Side-chain replacements in an antibody Fv designed against small nuclear ribonucleoprotein G

Target, small nuclear ribonucleoprotein G: MSKAGAPDLKKYLDRQVFVQLNGSRKVYGVLRGYDIFLNIVLEDSIEEKVDGEKVKIGSVAIRGNSVIMIETLDKMT

Starting Fv, numbered sequentially along each chain: VH: QITLKESGPTLVKPTQTLTLTCTFSGFSLDSKHIKFSWIRQPPGKALEWLASIYVTDLKNYNPSLKSRLTVTKDTSKNQVVLTMTNMDPVDTATYYCARNYRIGMDYWGQGTLVTVSS VL: DIQMTQSPSSLSTSVGDRVTITCRASQDIDDDLAWYQQKPGKAPKLLIYDADKLYSGVASRFSGSGSGTDFTFTISSLQPEDVATYFCQQDYPTHYTFGQGTKLEIK

Co-folded model of the target and the binder:
Amino acid sequence: MSKAGAPDLKKYLDRQVFVQLNGSRKVYGVLRGYDIFLNIVLEDSIEEKVDGEKVKIGSVAIRGNSVIMIETLDKMT
Amino acid sequence: QITLKESGPTLVKPTQTLTLTCTFSGFSLDSKHIKFSWIRQPPGKALEWLASIYVTDLKNYNPSLKSRLTVTKDTSKNQVVLTMTNMDPVDTATYYCARNYRIGMDYWGQGTLVTVSS
Amino acid sequence: DIQMTQSPSSLSTSVGDRVTITCRASQDIDDDLAWYQQKPGKAPKLLIYDADKLYSGVASRFSGSGSGTDFTFTISSLQPEDVATYFCQQDYPTHYTFGQGTKLEIK
Repeated sequence: MSKAGAPDLKKYLDRQVFVQLNGSRKVYGVLRGYDIFLNIVLEDSIEEKVDGEKVKIGSVAIRGNSVIMIETLDKMT
Repeated sequence: QITLKESGPTLVKPTQTLTLTCTFSGFSLDSKHIKFSWIRQPPGKALEWLASIYVTDLKNYNPSLKSRLTVTKDTSKNQVVLTMTNMDPVDTATYYCARNYRIGMDYWGQGTLVTVSS
Repeated sequence: DIQMTQSPSSLSTSVGDRVTITCRASQDIDDDLAWYQQKPGKAPKLLIYDADKLYSGVASRFSGSGSGTDFTFTISSLQPEDVATYFCQQDYPTHYTFGQGTKLEIK
């Protein structure tokens, strides 16, 4: 897990985010919760499969050790 | 040249469903940061945001209107579509679509006036 | 939902004057505020984003400031073409709300 570039997730709370996961997995959703280990909770989430298919997955909890990067969809960061 | 244009009926009867189409051009949809929004403005009144849809198919709705709204897109046709059910005369407004790309809504359509009347 | 309260509702002033319009959010929105200009019969035009950043092609007499709950929009020297209604708009969190607008006129 990289500590470099760990964002201040407080600013991303309740925003639409993109989450890059291990294994080239991608998830989009609304950030509803987080902790200092980057364990996160997303709502209204969509997973983008490697073939480009987008699948609604609802509310999800993601282990921080799976998170490579988080960015907001609406702001330059 | 980036453009957006709203199209659809200009007169709708109470209880009917409104369907509006926003047709856009002049930019690629290869960024997850691109979002389209629908905004309305009753004559002489403030702007009211209705719904948004990202290229990624994430969607947001105005909570006070959520039960009446559906936003979808067809990227092969460069279209974003708003459906609003159970129209009422108070819904008479100019309806705009707009693009947002990491900053405010920087491109807007010209708007289309929808009148709801018996 | 986050309410945006603009002040004043209308303003009449002279060419060359400094114009100040304020916008207050009902909760902390960080710097997630935009300002729009709307002329009659036209769609809004983005002027300022992220509270204080000037949108490309917008005249430098327009500026914005603030963060949290209190925001200010300024025209440093009013020009005749600036007659319009000005709106603030918040985009934090995922829902948008607009201020009620400030109608700006020249005496």

All structures and binding outcomes here are computed predictions, not measurements.

(1) The pair VL Asp32Leu and VL Asp50Tyr is predicted to weaken the interaction greatly relative to the starting design. Both aspartates form salt bridges with target Lys75, and VL Asp32 also pairs with target Arg15. The variant cannot be placed reliably on the target, so its contacts are unknown, but removing negative charge beside these basic residues is a plausible cause.

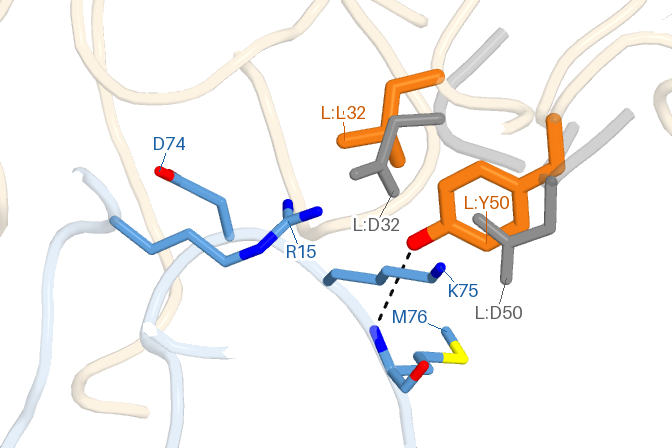
VL Asp32Leu and VL Asp50Tyr near target Arg15 and Lys75, with old side chains gray, new ones orange and target residues blue. Throughout, dashed lines are the polar contacts of just the one model drawn; the text goes by what most predictions agree on, which may be fewer bonds.

(2) VL Asp30Asn with VL Asp32Lys likely makes a much looser binder than the running best. VL Asp30 only grazes target Lys11, whereas VL Asp32 pairs with target Arg15 and Lys75, which a lysine would be expected to repel. No dependable bound structure emerges to test this reading.

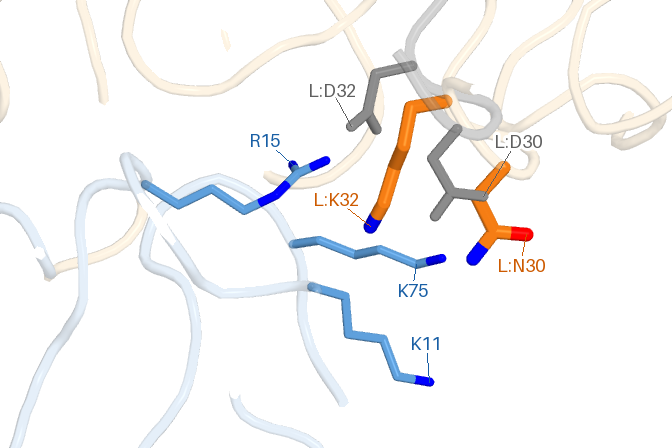
VL Asp32Lys and VL Asp30Asn with target Lys11, Arg15 and Lys75.

(3) The change is VH Tyr54Arg with VH Leu58Tyr, and the predicted hold on the target is looser. The arginine makes a salt bridge with target Asp74 where VH Tyr54 made a hydrogen bond. VH Tyr58 reaches the backbone of target Asp44 but gives up the leucine's packing on target Tyr28, and VH Lys32 stops packing against target Glu71. The new polar bonds apparently do not repay the disturbed packing.

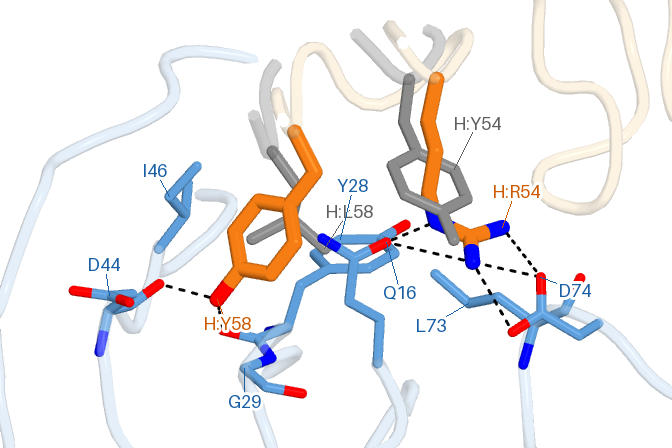
VH Leu58Tyr and VH Tyr54Arg with target Gln16, Tyr28, Asp44 and Asp74.

(4) With VH Lys32Trp and VH Lys59Thr, modelled binding drops. VH Lys32 lies against target Phe18, Tyr28 and Leu73 and forms a salt bridge with target Glu71, while VH Lys59 only brushes target Gln16. The variant's placement is uncertain, but tryptophan probably cannot stand in for a slim, flexible chain with a charged tip.

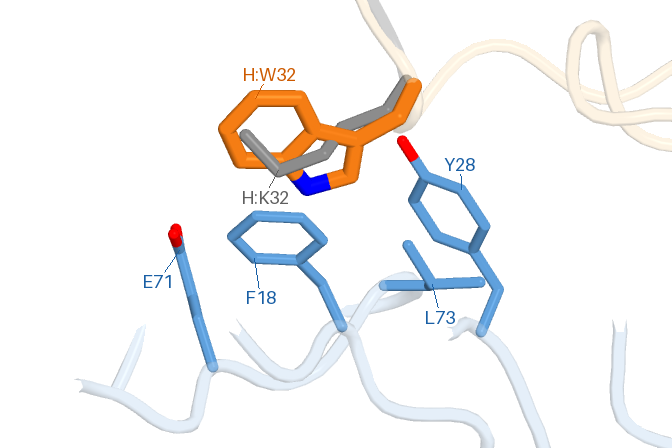
VH Lys32Trp with target Phe18, Tyr28, Glu71 and Leu73.

(5) If VH Thr56Val is engineered into the Fv, the target is predicted to find it a much tighter partner. Valine keeps the threonine's contact with target Tyr28 and adds packing on target Lys54. Exchanging a hydroxyl for a methyl at nearly constant size probably suits the aromatic ring and the lysine's aliphatic stem. The gain comes although VH Asn60 loses its hydrogen bond to target Gln16 and VL Thr94 its packing on target Arg15. This variant becomes the running best.

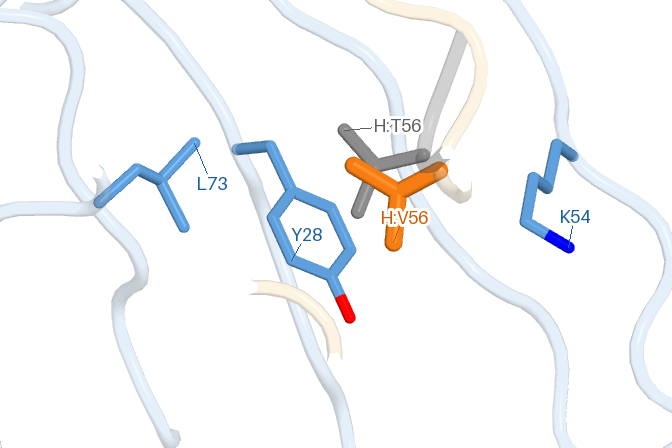
VH Thr56Val with target Tyr28, Lys54 and Leu73.

(6) If VH Tyr54Asn and VH Asn60Ser are made, predicted binding is comparable, and the running best stands. There VH Tyr54 packs only on target Leu73, which the asparagine scarcely reaches, and either residue at VH 60 merely skims target Gln16. Small packing gains and losses elsewhere may cancel.

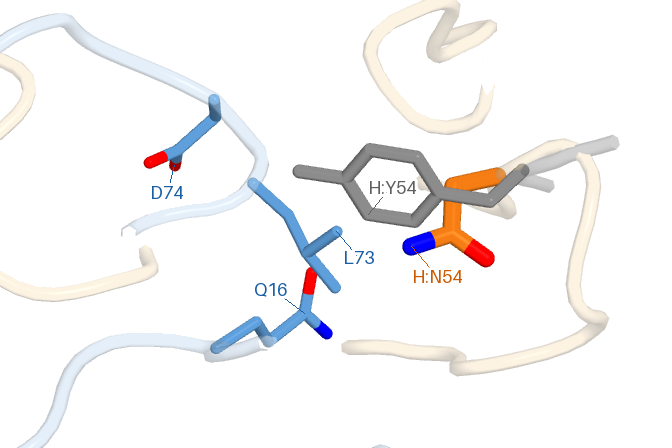
VH Tyr54Asn with target Gln16, Leu73 and Asp74.

(7) VH Val56Phe together with VH Arg102Glu is computed to weaken the interaction severely. The phenylalanine keeps the valine's partners and adds target Leu73, but VH Leu58 comes off target Tyr28. The glutamate retains packing on target Met76 while losing the arginine's packing on target Lys75 and hydrogen bond to its backbone. Crowding at VH 56, an acid near target Asp74, or both could be responsible.

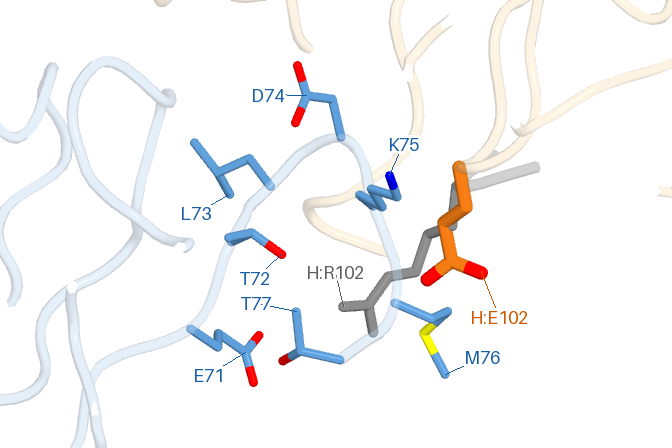
VH Arg102Glu with target Asp74, Lys75 and Met76.

(8) VH Tyr54Phe with VH Asn100Ser is expected to make a tighter binder than the running best. The phenylalanine packs on target Gln16, Leu73 and Asp74, where the tyrosine met only Leu73. The backbones of VH Lys59 and VL Pro93 gain hydrogen bonds to target Gln16 and Arg15, respectively. The ring may seat better without its hydroxyl, although VH 100, which has no stable target contact before or after, could contribute indirectly. Both replacements are carried forward.

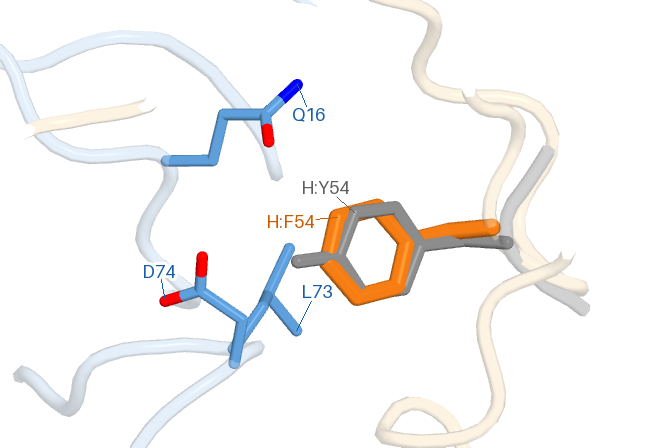
VH Tyr54Phe with target Gln16, Leu73 and Asp74.

(9) The change is VH Asn60Ser with VL Asp91Ser, and the modelled hold is tighter. VH 60 stays at the margin of target Gln16, VL 91 loses a faint contact with target Arg15, and VL Pro93 trades its hydrogen bond to that arginine for packing. These contacts do not explain the gain. Both serines enter the running best.

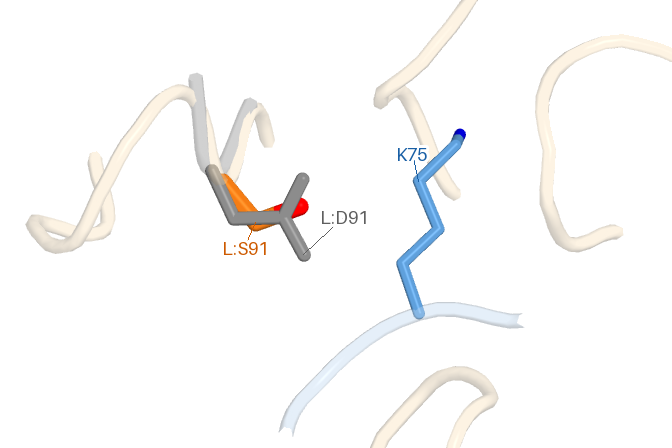
VL Asp91Ser with target Lys75.

(10) With VL Pro93Gly and VL His95Thr, predicted binding holds steady. Glycine gives up most of the proline's packing on target Asp14 and Arg15, and VL 95 makes no lasting target contact in either form. The proline seems dispensable, perhaps because VL Thr94 gains packing on target Val30. Neither replacement is kept.

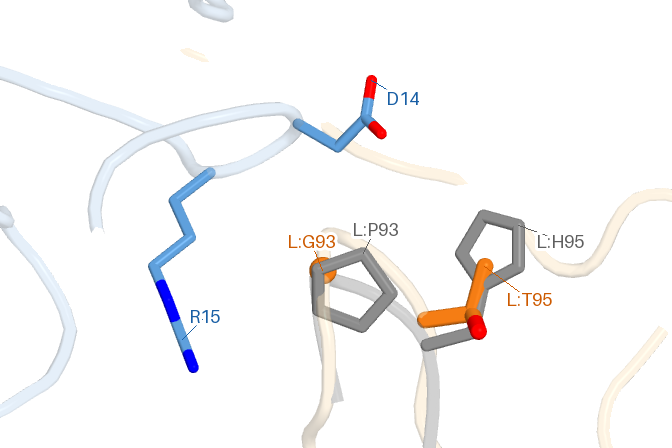
VL Pro93Gly and VL His95Thr with target Asp14 and Arg15.

(11) If VH Arg102Ser is introduced, the target is expected to find the Fv an essentially unchanged partner. The arginine hydrogen-bonds to the backbone of target Thr72 and Lys75; serine bonds to that of target Met76 instead and still packs on target Lys75 and Met76. Neither length nor positive charge therefore appears essential here. The running best keeps the arginine.

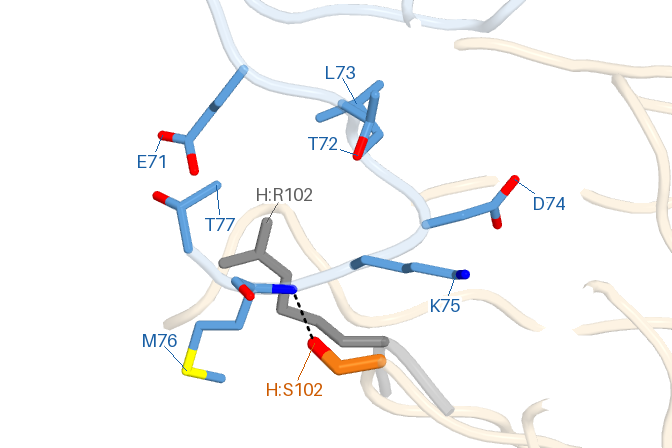
VH Arg102Ser with target Thr72, Lys75 and Met76.

(12) If VH Lys35His is made, predicted binding is far poorer. The lysine forms a salt bridge with target Asp74, which the shorter, mostly neutral histidine hardly reaches. Because this replacement is made alone, it is good evidence that the ion pair matters.

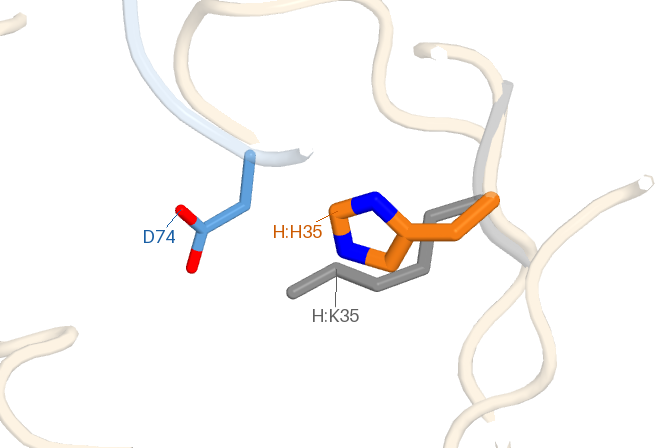
VH Lys35His with target Asp74.

(13) The pair VH Leu58Trp and VH Arg102Asn greatly weakens the modelled interaction. Like the earlier tyrosine at VH 58, tryptophan bonds to the backbone of target Asp44 and leaves target Tyr28. The asparagine packs on target Lys75 and Met76 without bonding to the backbone. The recurring shift suggests that large rings fit VH 58 poorly, though either replacement could account for the loss.

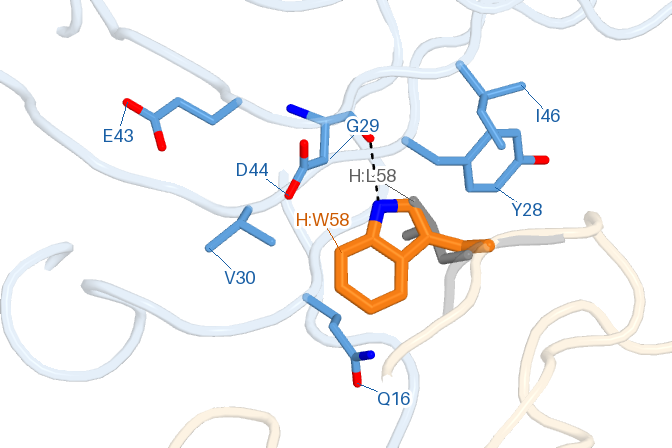
VH Leu58Trp with target Gln16, Tyr28, Asp44 and Ile46.

(14) VH Phe54Tyr with VL Tyr96Pro is predicted to make a looser binder than the running best. The restored tyrosine keeps target Gln16 and Leu73 but no longer packs on target Asp74. That aspartate also loses a glancing contact with VL 96 and its salt bridge with VH Lys35. The broken bridge is a likely cause, whether the hydroxyl or the proline's backbone constraint brings it about.

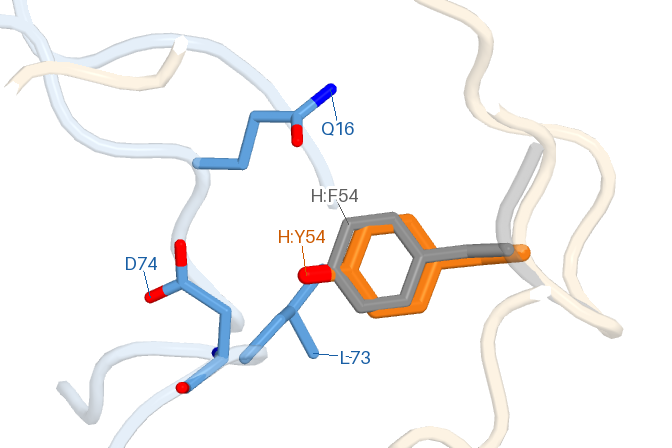
VH Phe54Tyr with target Gln16, Leu73 and Asp74.

(15) The change is VH Arg102His with VL Tyr92Val, and the computed hold is looser. Of the arginine's contacts, histidine retains only packing on target Met76, and valine loses the tyrosine's packing on target Arg15. The salt bridge between VL Asp50 and target Lys75 also disappears, so reduced engagement of both basic target residues may underlie the decline.

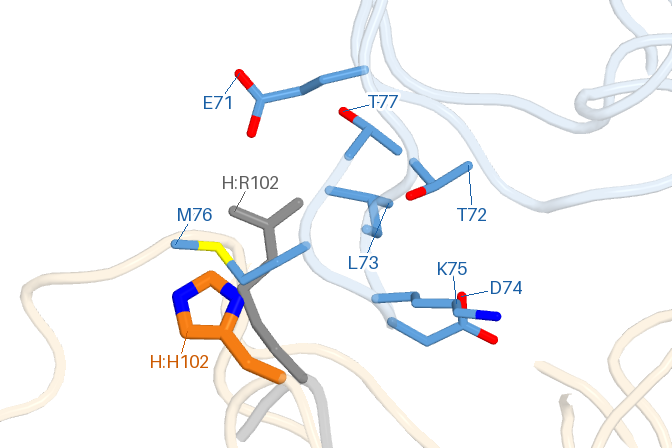
VH Arg102His with target Thr72, Lys75 and Met76.

(16) With VH Lys35His and VL Asp32Tyr, modelled binding drops sharply. The bridge to target Asp74 is lost again, and the tyrosine rests against target Arg15 and Lys75 without the aspartate's ion pairs. Since VH Lys35His is very costly by itself, the tyrosine's share cannot be judged.

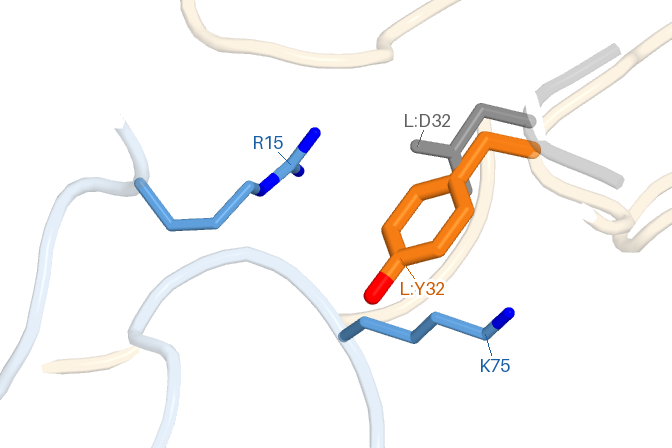
VL Asp32Tyr with target Arg15 and Lys75.

(17) If VH Lys35Leu and VL Tyr92Glu are built in, the target is predicted to find the Fv a looser partner. The glutamate turns packing on target Arg15 into a salt bridge, but leucine cannot pair with target Asp74, and VL Asp50 loses its bridge to target Lys75. The new ion pair may offset part of these losses.

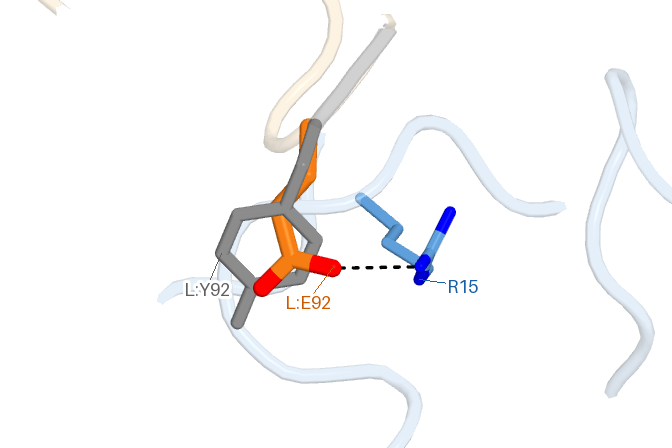
VL Tyr92Glu with target Arg15.

(18) If VL Asp32Trp and VL Thr94Arg are made, binding is expected to be poorer. Tryptophan spreads over target Arg15, Thr72, Asp74 and Lys75, but the salt bridges of VL Asp32 and VL Asp50 are gone. The arginine leaves the threonine's contact with target Arg15 and bonds to the backbone of target Asp14, bringing its charge close to target Arg32. Broader contact seems not to compensate for worse charge matching.

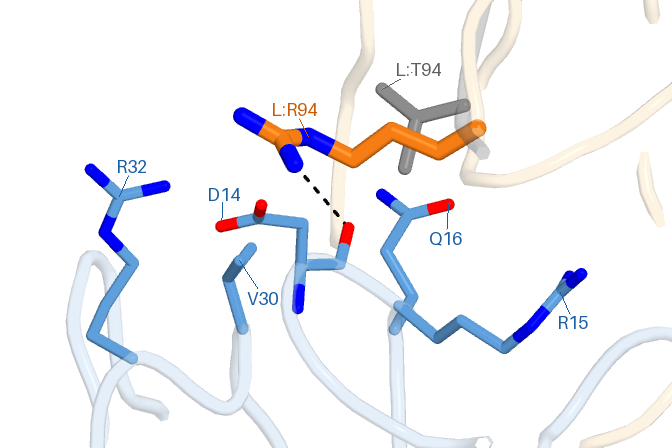
VL Thr94Arg with target Asp14, Arg15, Gln16, Val30 and Arg32.

The best design overall is variant 9, which carries VH Tyr54Phe, VH Thr56Val, VH Asn60Ser, VH Asn100Ser and VL Asp91Ser. Its interface is modelled with confidence, and its predicted binding is far better than that of the starting design.

Final Fv: VH: QITLKESGPTLVKPTQTLTLTCTFSGFSLDSKHIKFSWIRQPPGKALEWLASIFVVDLKSYNPSLKSRLTVTKDTSKNQVVLTMTNMDPVDTATYYCARSYRIGMDYWGQGTLVTVSS VL: DIQMTQSPSSLSTSVGDRVTITCRASQDIDDDLAWYQQKPGKAPKLLIYDADKLYSGVASRFSGSGSGTDFTFTISSLQPEDVATYFCQQSYPTHYTFGQGTKLEIK

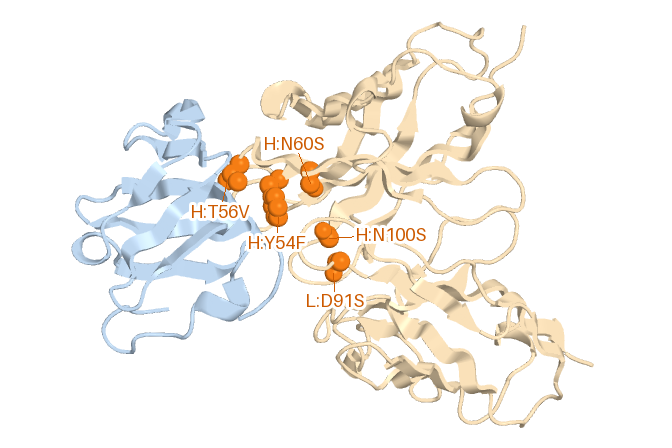
The final complex, with the target pale blue, the Fv pale orange and side chains that differ from the start as orange spheres.

The predictions favor a binder that matches the target's charges. The clearest requirement is a long, positive side chain at VH 35, where lysine pairs with target Asp74. VH Lys32 and VH His33 engage target Glu71 and Leu73, while aspartates at VL 31, 32 and 50 surround target Lys75. VL Asp32 also pairs with target Arg15, against which VL Tyr92 packs. Every variant that replaces VL Asp32 fares worse, although each carries a second replacement.

Across target Gln16, Tyr28, Ile46 and Leu73, the predictions favor nonpolar side chains of fitting size: valine at VH 56, the only gain traced to a single replacement, leucine at VH 58 and probably phenylalanine at VH 54. VH 102 accepts arginine or serine, both of which hydrogen-bond to the target backbone. The serines at VH 60, VH 100 and VL 91 accompany gains but have no clear contact role.

The predictions argue against giving up the lysine at VH 35. Less firmly, because the evidence comes from paired replacements, they also disfavor removing the charge at VH 32 or VL 32, placing large rings at VH 56 or VH 58, losing the hydrogen bond from VH 102 to the target backbone, and putting a positive charge at VL 94 beside target Arg32.